A methionine lies at the centre of the largely helical site on the target, a HEPN domain-containing protein, and side chains from two helices of a 94-residue minibinder meet over it. Every effect on binding described here, like every structure, comes from computation rather than measurement.

The target sequence is: MVKIEILMQEKKVSKIKELELGRYINFLENSYQDNLEHCKKNIGDFPRWSIISGYYAMHDITKLLLAKRFRLKIEREIHATTIKVLREL

The starting binder sequence is: FTLAELLERAKRAVAEDAKRPGSGDRSERRKYARAFVPLIETFVAEFEAEVDGRTGPGSIRRWADPYEYLEDLPEYAVERRLRRAERQRRERDA

This methionine, target Met58, adjoins a nonpolar patch formed by target Ile61, Leu65 and Leu86. The binder's second helix runs from target Pro47 across this patch, while its third passes target Arg87, Ile83, Tyr55 and Ile52. All substitutions are in the binder, and each candidate is made from and compared with the running best, initially the starting design.

The first candidate changes Leu70 to Phe, Glu71 to Leu and Pro74 to Ala in the third helix. Leu70 rests on target Met58 and Glu71 on target His79, while Pro74 has no stable partner. The set is expected to enhance affinity and is carried forward. Phe70 stays on Met58, Leu71 keeps His79, and both Leu71 and Ala74 reach target Tyr55. Nonpolar cover for that ring and removal of a helical proline may both help, though their contributions cannot be separated.

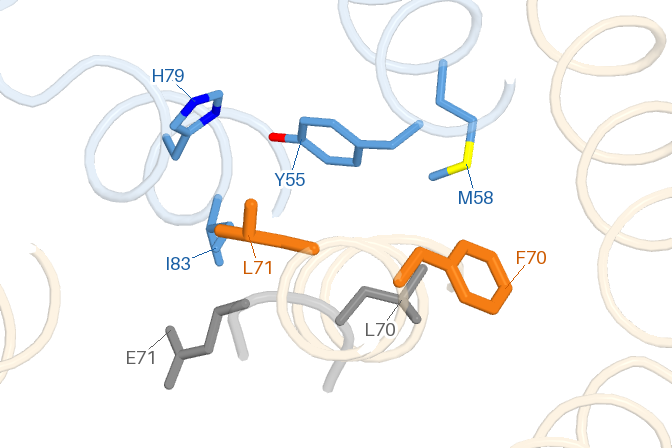
Glu71 to Leu and Leu70 to Phe, with old side chains in gray, new ones in orange, and target Tyr55, Met58, His79 and Ile83 in blue. Dashes in these pictures mark polar contacts in a single prediction; the description keeps to bonds found in a majority of the models.

Ile40, which lies against target Gly54 and Met58 from the second helix, is next changed to Leu. The substitution is predicted to be tolerated, without benefit, and the running best stands. Leu40 additionally reaches target Leu36 and Cys39, but binder Arg30 loses its packing against target Ile43 and Pro47, which may offset the gain.

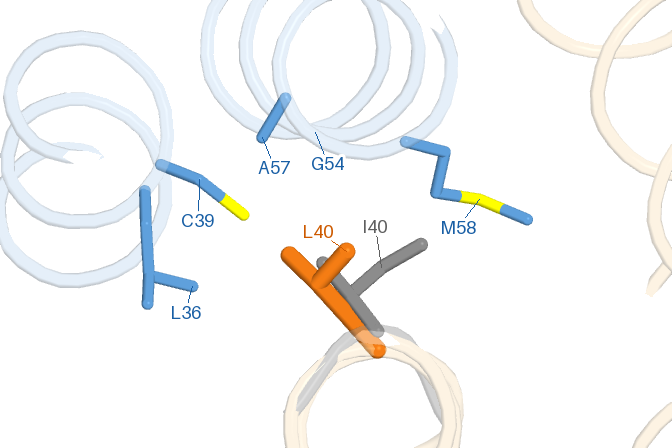
Ile40 to Leu, with target Leu36, Cys39, Gly54 and Met58.

Val78 to Ile enlarges a third-helix residue that touches target Ile52. The candidate comes out level in the prediction, so Val78 stays. Ile78 meets the same partner, suggesting that the extra carbon finds little more to bury.

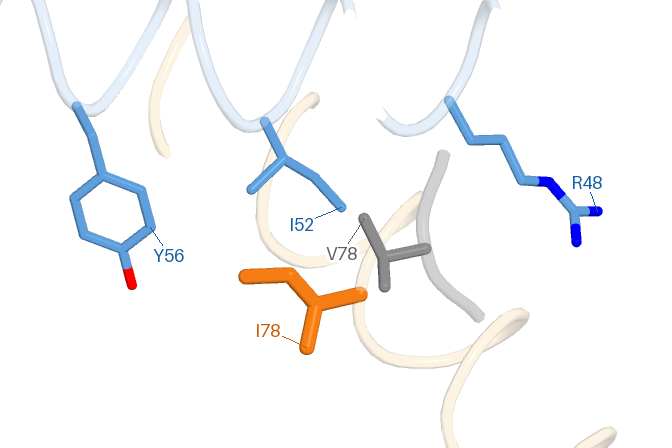
Val78 to Ile, with target Arg48, Ile52 and Tyr56.

Another candidate combines Phe47 to Trp, Pro57 to Asp and Leu71 to Glu. Phe47, in the second helix, sits among target Ile61, Thr62, Leu65 and Leu86; the loop residue Pro57 grazes target Leu89; and Leu71 covers target Tyr55 and His79. The combination is predicted to be severely damaging. Trp47 misses Leu86, and neither acid holds a contact. An oversized ring and the loss of nonpolar cover are both plausible causes.

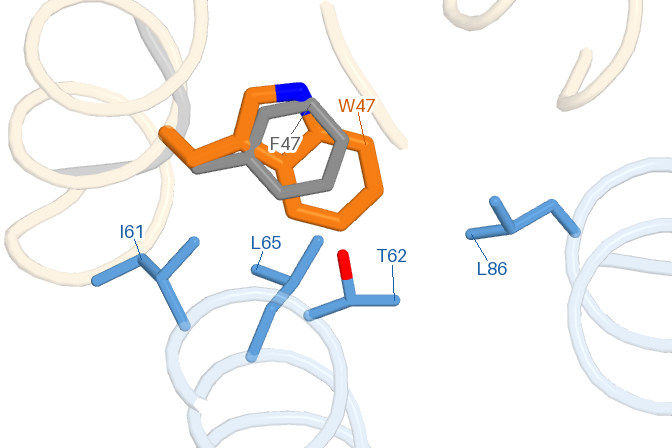
Phe47 to Trp, with target Ile61, Thr62, Leu65 and Leu86.

Tyr67 to Leu and Arg81 to Gln both fall in the third helix. Tyr67 hydrogen-bonds to target Tyr55 and His59 and touches target Met58, Thr82, Ile83 and Leu86, whereas Arg81 makes no lasting contact. This pair comes out ahead in the prediction and joins the running best. Leu67 retains only Tyr55 and Ile83, while Gln81 hydrogen-bonds to target Arg48 and leans on target Trp49. A neutral amide probably suits the neighbourhood of an arginine, and leucine may avoid the cost of burying a hydroxyl, but neither is tested alone.

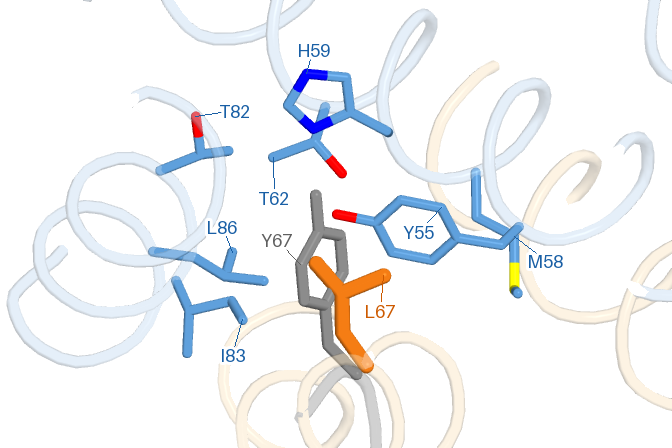
Tyr67 to Leu, with target Tyr55, Met58, His59 and Ile83.

In the same helix, Ala64 to Ile is paired with Arg80 to Gly. Ala64 adjoins target Leu86 and Arg87, and Arg80 lies along target Arg48. The pair is expected to reduce affinity. Ile64 finds no new partner, Gly80 leaves the interface, and binder Phe47 and Ile60 lose target Leu86 and Leu65, respectively. The larger side chain may prop the surfaces apart, and glycine may weaken the helix.

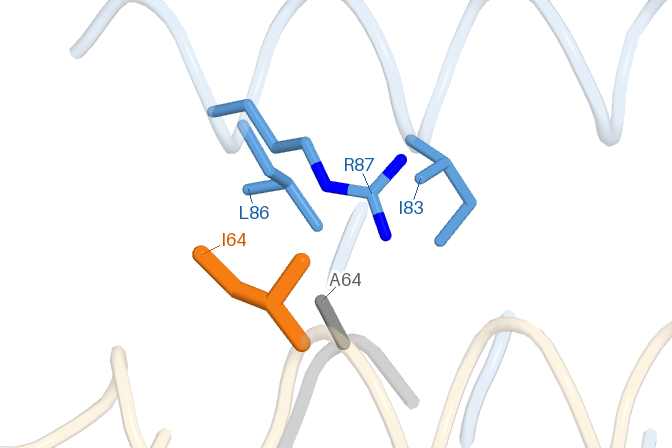
Ala64 to Ile, with target Ile83, Leu86 and Arg87.

Arg29 to Ala shortens a second-helix side chain that contacts target Pro47 and Arg48. Predicted to be advantageous, it is carried forward. Ala29 still touches Pro47, and binder Arg30 regains its own contact with that proline. The likely reason is relief of repulsion, since Arg29 holds its positive charge close to that of Arg48 and alanine carries none.

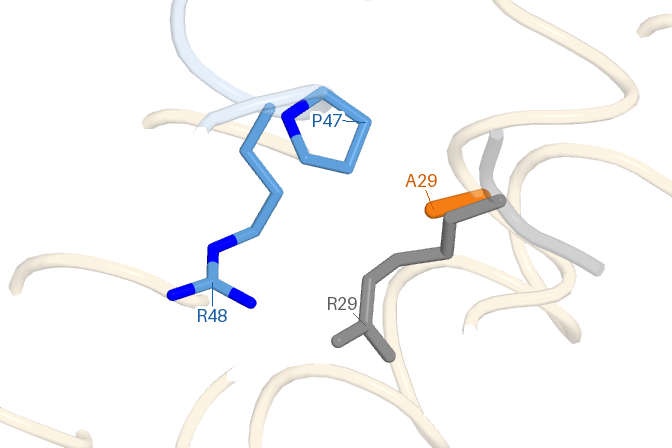
Arg29 to Ala, with target Pro47 and Arg48.

The next candidate changes Arg30 to Asn and Leu71 to Tyr. Arg30 stretches over target Ile43, Gly44 and Pro47 and hydrogen-bonds to the Gly44 backbone, while Leu71 now touches target Tyr55, His79 and Ile83. It comes out behind in the prediction. Tyr71 keeps those partners and adds a hydrogen bond to target His59, but Asn30 only brushes Pro47. Losing the hold on this target loop may outweigh the new bond, although the tyrosine could carry its own cost.

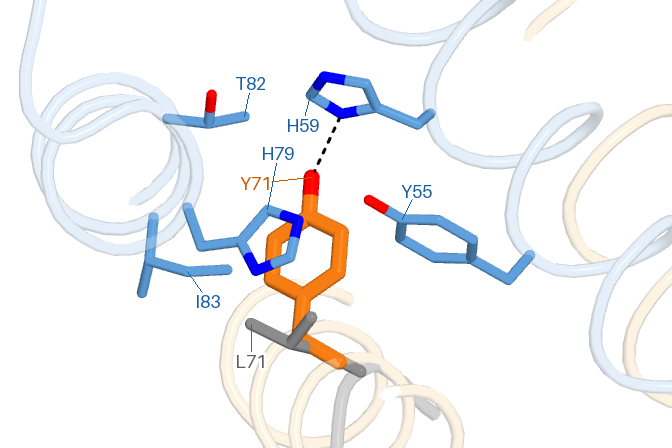
Leu71 to Tyr, with target Tyr55, His59, His79 and Ile83.

Arg30 to Leu is then tried with Ala77 to Lys and Arg84 to Tyr. Arg30 holds the loop at target Gly44; in the third helix, Ala77 touches target Ile52 and Arg84 lies near target Arg48. Affinity is expected to fall sharply. Leu30 keeps target Ile43 and Pro47 but cannot make the backbone hydrogen bond, and neither Lys77 nor Tyr84 engages. The salt bridge between binder Asp17 and Arg48 also disappears. These losses probably outweigh any relief from removing Arg84's charge.

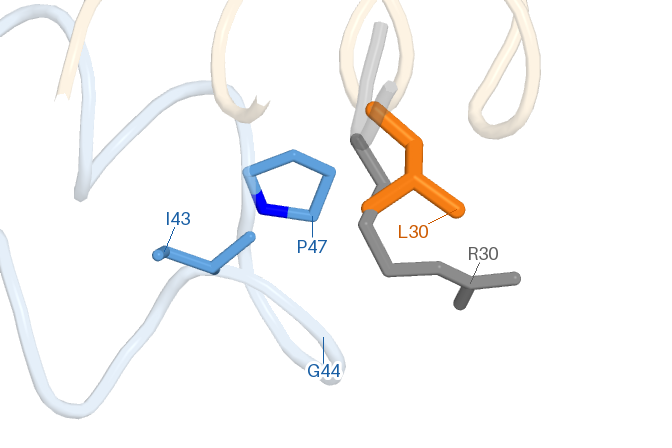
Arg30 to Leu, with target Ile43, Gly44 and Pro47.

Phe47 to Glu and Gln81 to His alter, respectively, the ring on the patch around target Leu65 and the amide beside target Arg48 and Trp49. The candidate comes out far behind in the prediction. No reliable placement of the binder emerges, so its contacts cannot be described. Burying a carboxylate among nonpolar residues is a likely penalty, though His81 may contribute.

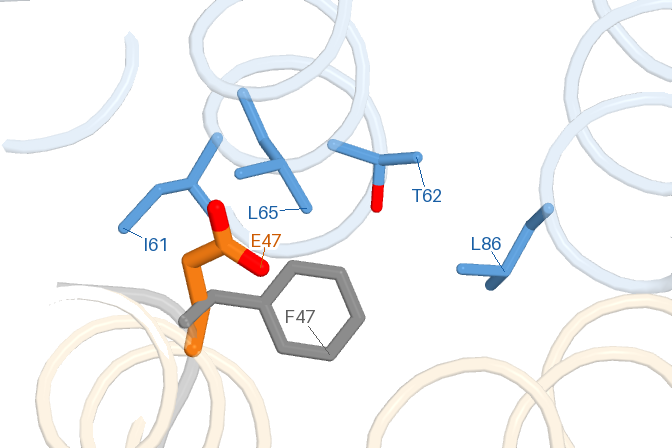
Phe47 to Glu, laid onto the earlier design's pose, with target Ile61, Thr62, Leu65 and Leu86.

Phe47 to His, on the same patch, accompanies Leu67 to Phe, where the leucine touches target Tyr55, Met58 and Ile83. Together they are expected to reduce affinity greatly. His47 retains only target Ile61, while Phe67 spreads to target His59, Thr82 and Leu86 but gives up Met58. The smaller, polar histidine probably fills the patch poorly, and Phe67 may crowd binder Leu71, which loses Ile83.

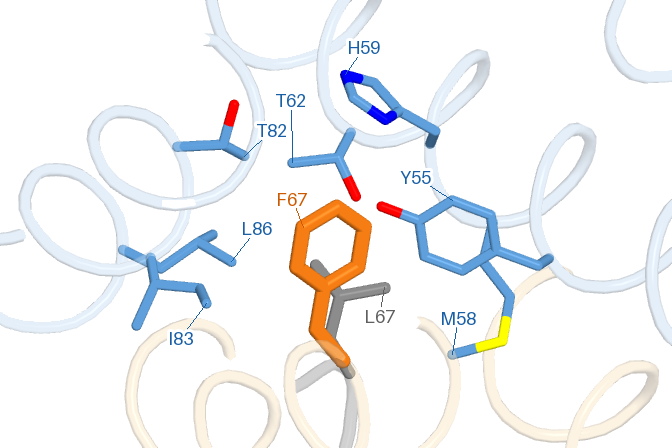
Leu67 to Phe, with target Tyr55, His59, Thr82, Ile83 and Leu86.

Leu71 to Val, made alone, changes the residue spanning target Tyr55, His79 and Ile83. It is predicted to be damaging. Val71 keeps Tyr55 and His79 but falls short of Ile83, which suggests that leucine's reach matters here.

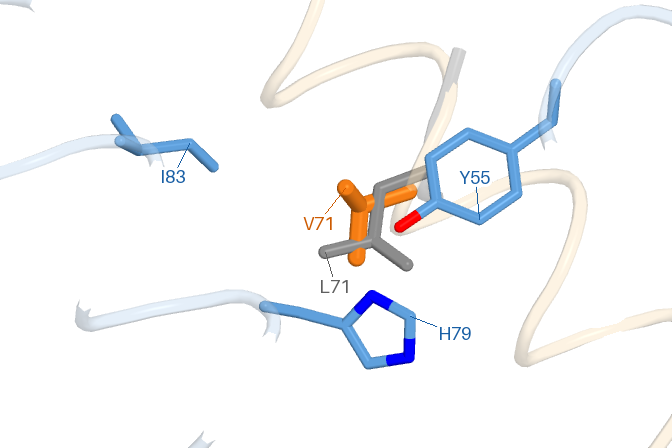
Leu71 to Val, with target Tyr55, His79 and Ile83.

Asp17 to Glu is combined with Ala64 to Val. From the first helix, Asp17 forms a salt bridge and a backbone hydrogen bond with target Arg48, while Ala64 adjoins target Leu86 and Arg87. The prediction puts this candidate far behind. Val64 keeps its neighbours, but Glu17 disengages despite its unchanged charge. The salt bridge may depend on side-chain length, and branching at position 64 may add strain.

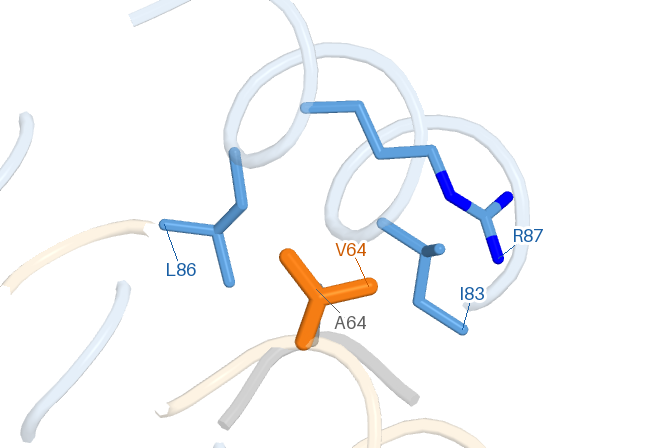
Ala64 to Val, with target Ile83, Leu86 and Arg87.

A further candidate carries Ala29 to Leu, Val37 to Phe and Phe70 to Glu. Ala29 touches target Pro47, Val37 in the second helix touches target Lys40 and Ile43, and Phe70 covers target Met58. A large reduction in affinity is expected. Leu29 stays on Pro47 and Phe37 adds target Leu36 and Cys39, but Glu70 leaves Met58 and merely skims target Tyr55. Uncovering the methionine may be responsible, as may the lost salt bridge between binder Glu41 and target Lys40.

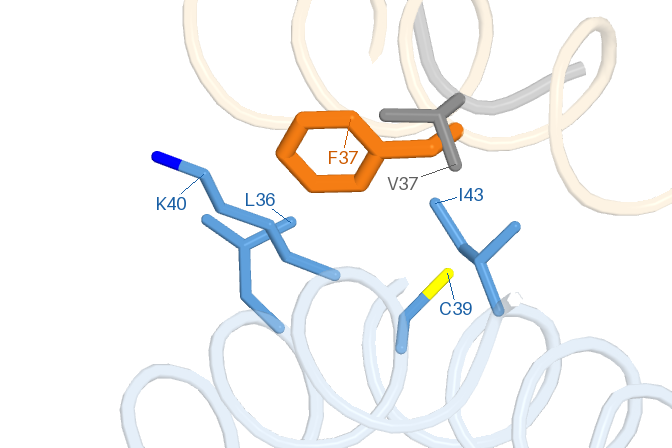
Val37 to Phe, with target Leu36, Cys39, Lys40 and Ile43.

Arg34 to Phe replaces a second-helix residue lying against target Ile43. This candidate comes out behind in the prediction. Phe34 touches the same isoleucine, and although binder Asp17 loses its backbone hydrogen bond with target Arg48, the local contacts do not explain the result.

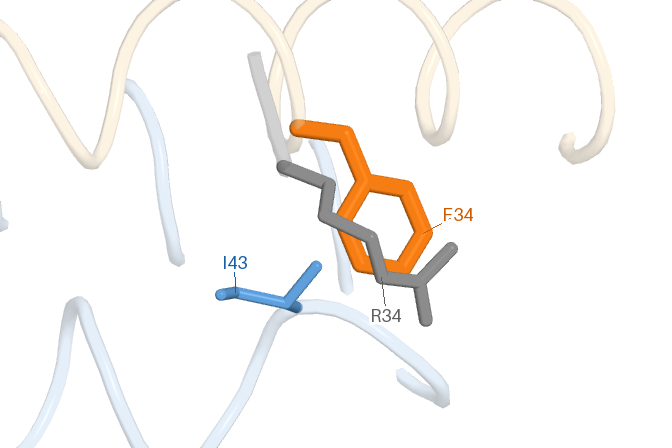
Arg34 to Phe, with target Ile43.

Ile40 to Leu recurs on the present running best, where the isoleucine still meets target Gly54 and Met58. This time it is expected to reduce affinity. Leu40 again adds target Leu36 and Cys39, but binder Val44 loses target Ile61 and binder Asp17 its backbone hydrogen bond with target Arg48. In both backgrounds, leucine seems to gain local contacts at the expense of others.

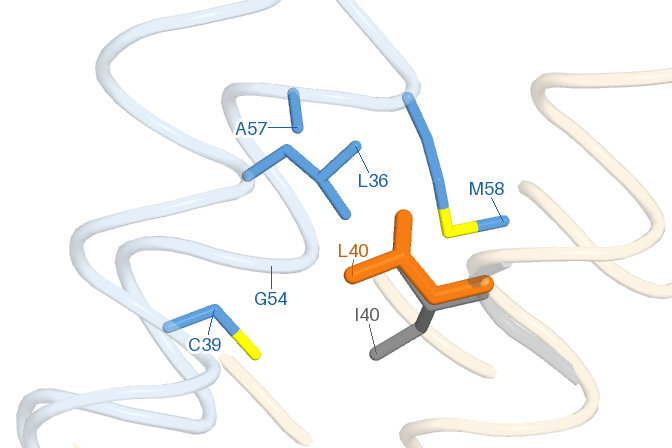
Ile40 to Leu, with target Leu36, Cys39, Gly54 and Met58.

Gly53 to Thr, Ala64 to Ile and Leu73 to Glu are made together. The loop residue Gly53 grazes target Arg69, Ala64 adjoins target Leu86 and Arg87, and Leu73 in the third helix rests on target Ile51. The set is predicted to be strongly damaging. Thr53 settles against Arg69 and Ile64 keeps its partners, but Glu73 loses Ile51 and binder Phe47 again parts from Leu86. Crowding at position 64 and a charge facing nonpolar surface are both possible explanations.

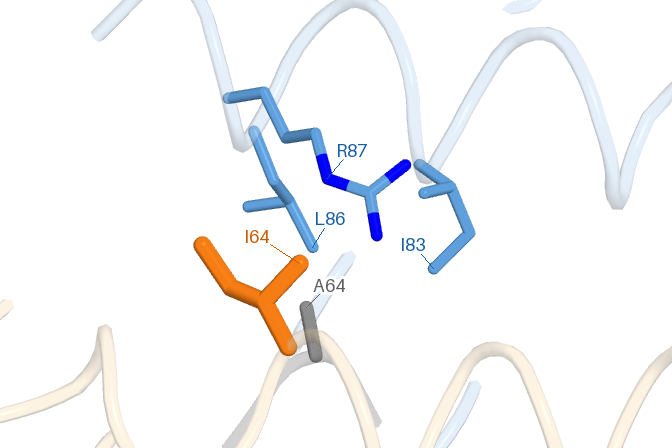
Ala64 to Ile, with target Ile83, Leu86 and Arg87.

The best design overall therefore carries Arg29 to Ala, Tyr67 to Leu, Leu70 to Phe, Glu71 to Leu, Pro74 to Ala and Arg81 to Gln. It comes out far ahead of the starting design in the prediction, with a confidently modelled interface.

Its sequence is: FTLAELLERAKRAVAEDAKRPGSGDRSEARKYARAFVPLIETFVAEFEAEVDGRTGPGSIRRWADPLEYFLDLAEYAVERQLRRAERQRRERDA

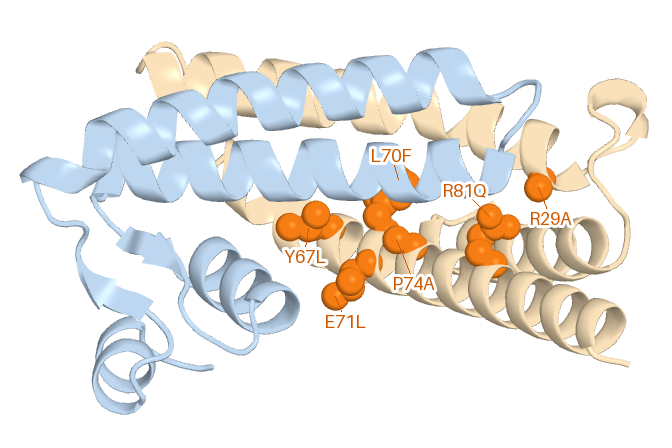
The final complex, with the target in pale blue, the binder in pale orange and side chains that differ from the start as orange spheres.

Against this target, the predictions favor a closely fitted nonpolar core. Binder Phe47 occupies the patch of target Ile61, Thr62, Leu65 and Leu86, and every candidate replacing it falls far behind, though always with other substitutions present. Binder Ile40, Phe43, Leu67 and Phe70 surround target Met58, while binder Leu71 and Ala74 cover target Tyr55, the leucine being long enough to reach target Ile83. Alanine appears to suit binder positions 64 and 77, and leucine position 73, although that evidence also comes from combined substitutions.

Around this core, the predictions favor polar side chains of suitable length and charge: binder Arg30 reaching the backbone of target Gly44, arginine retained at binder position 34, and binder Asp17 and Gln81 engaging target Arg48, with a small neutral residue at binder position 29. They argue against arginine at that last position, acids on the nonpolar face, and added bulk that disturbs neighbouring contacts, since touching more of the target does not by itself improve predicted affinity.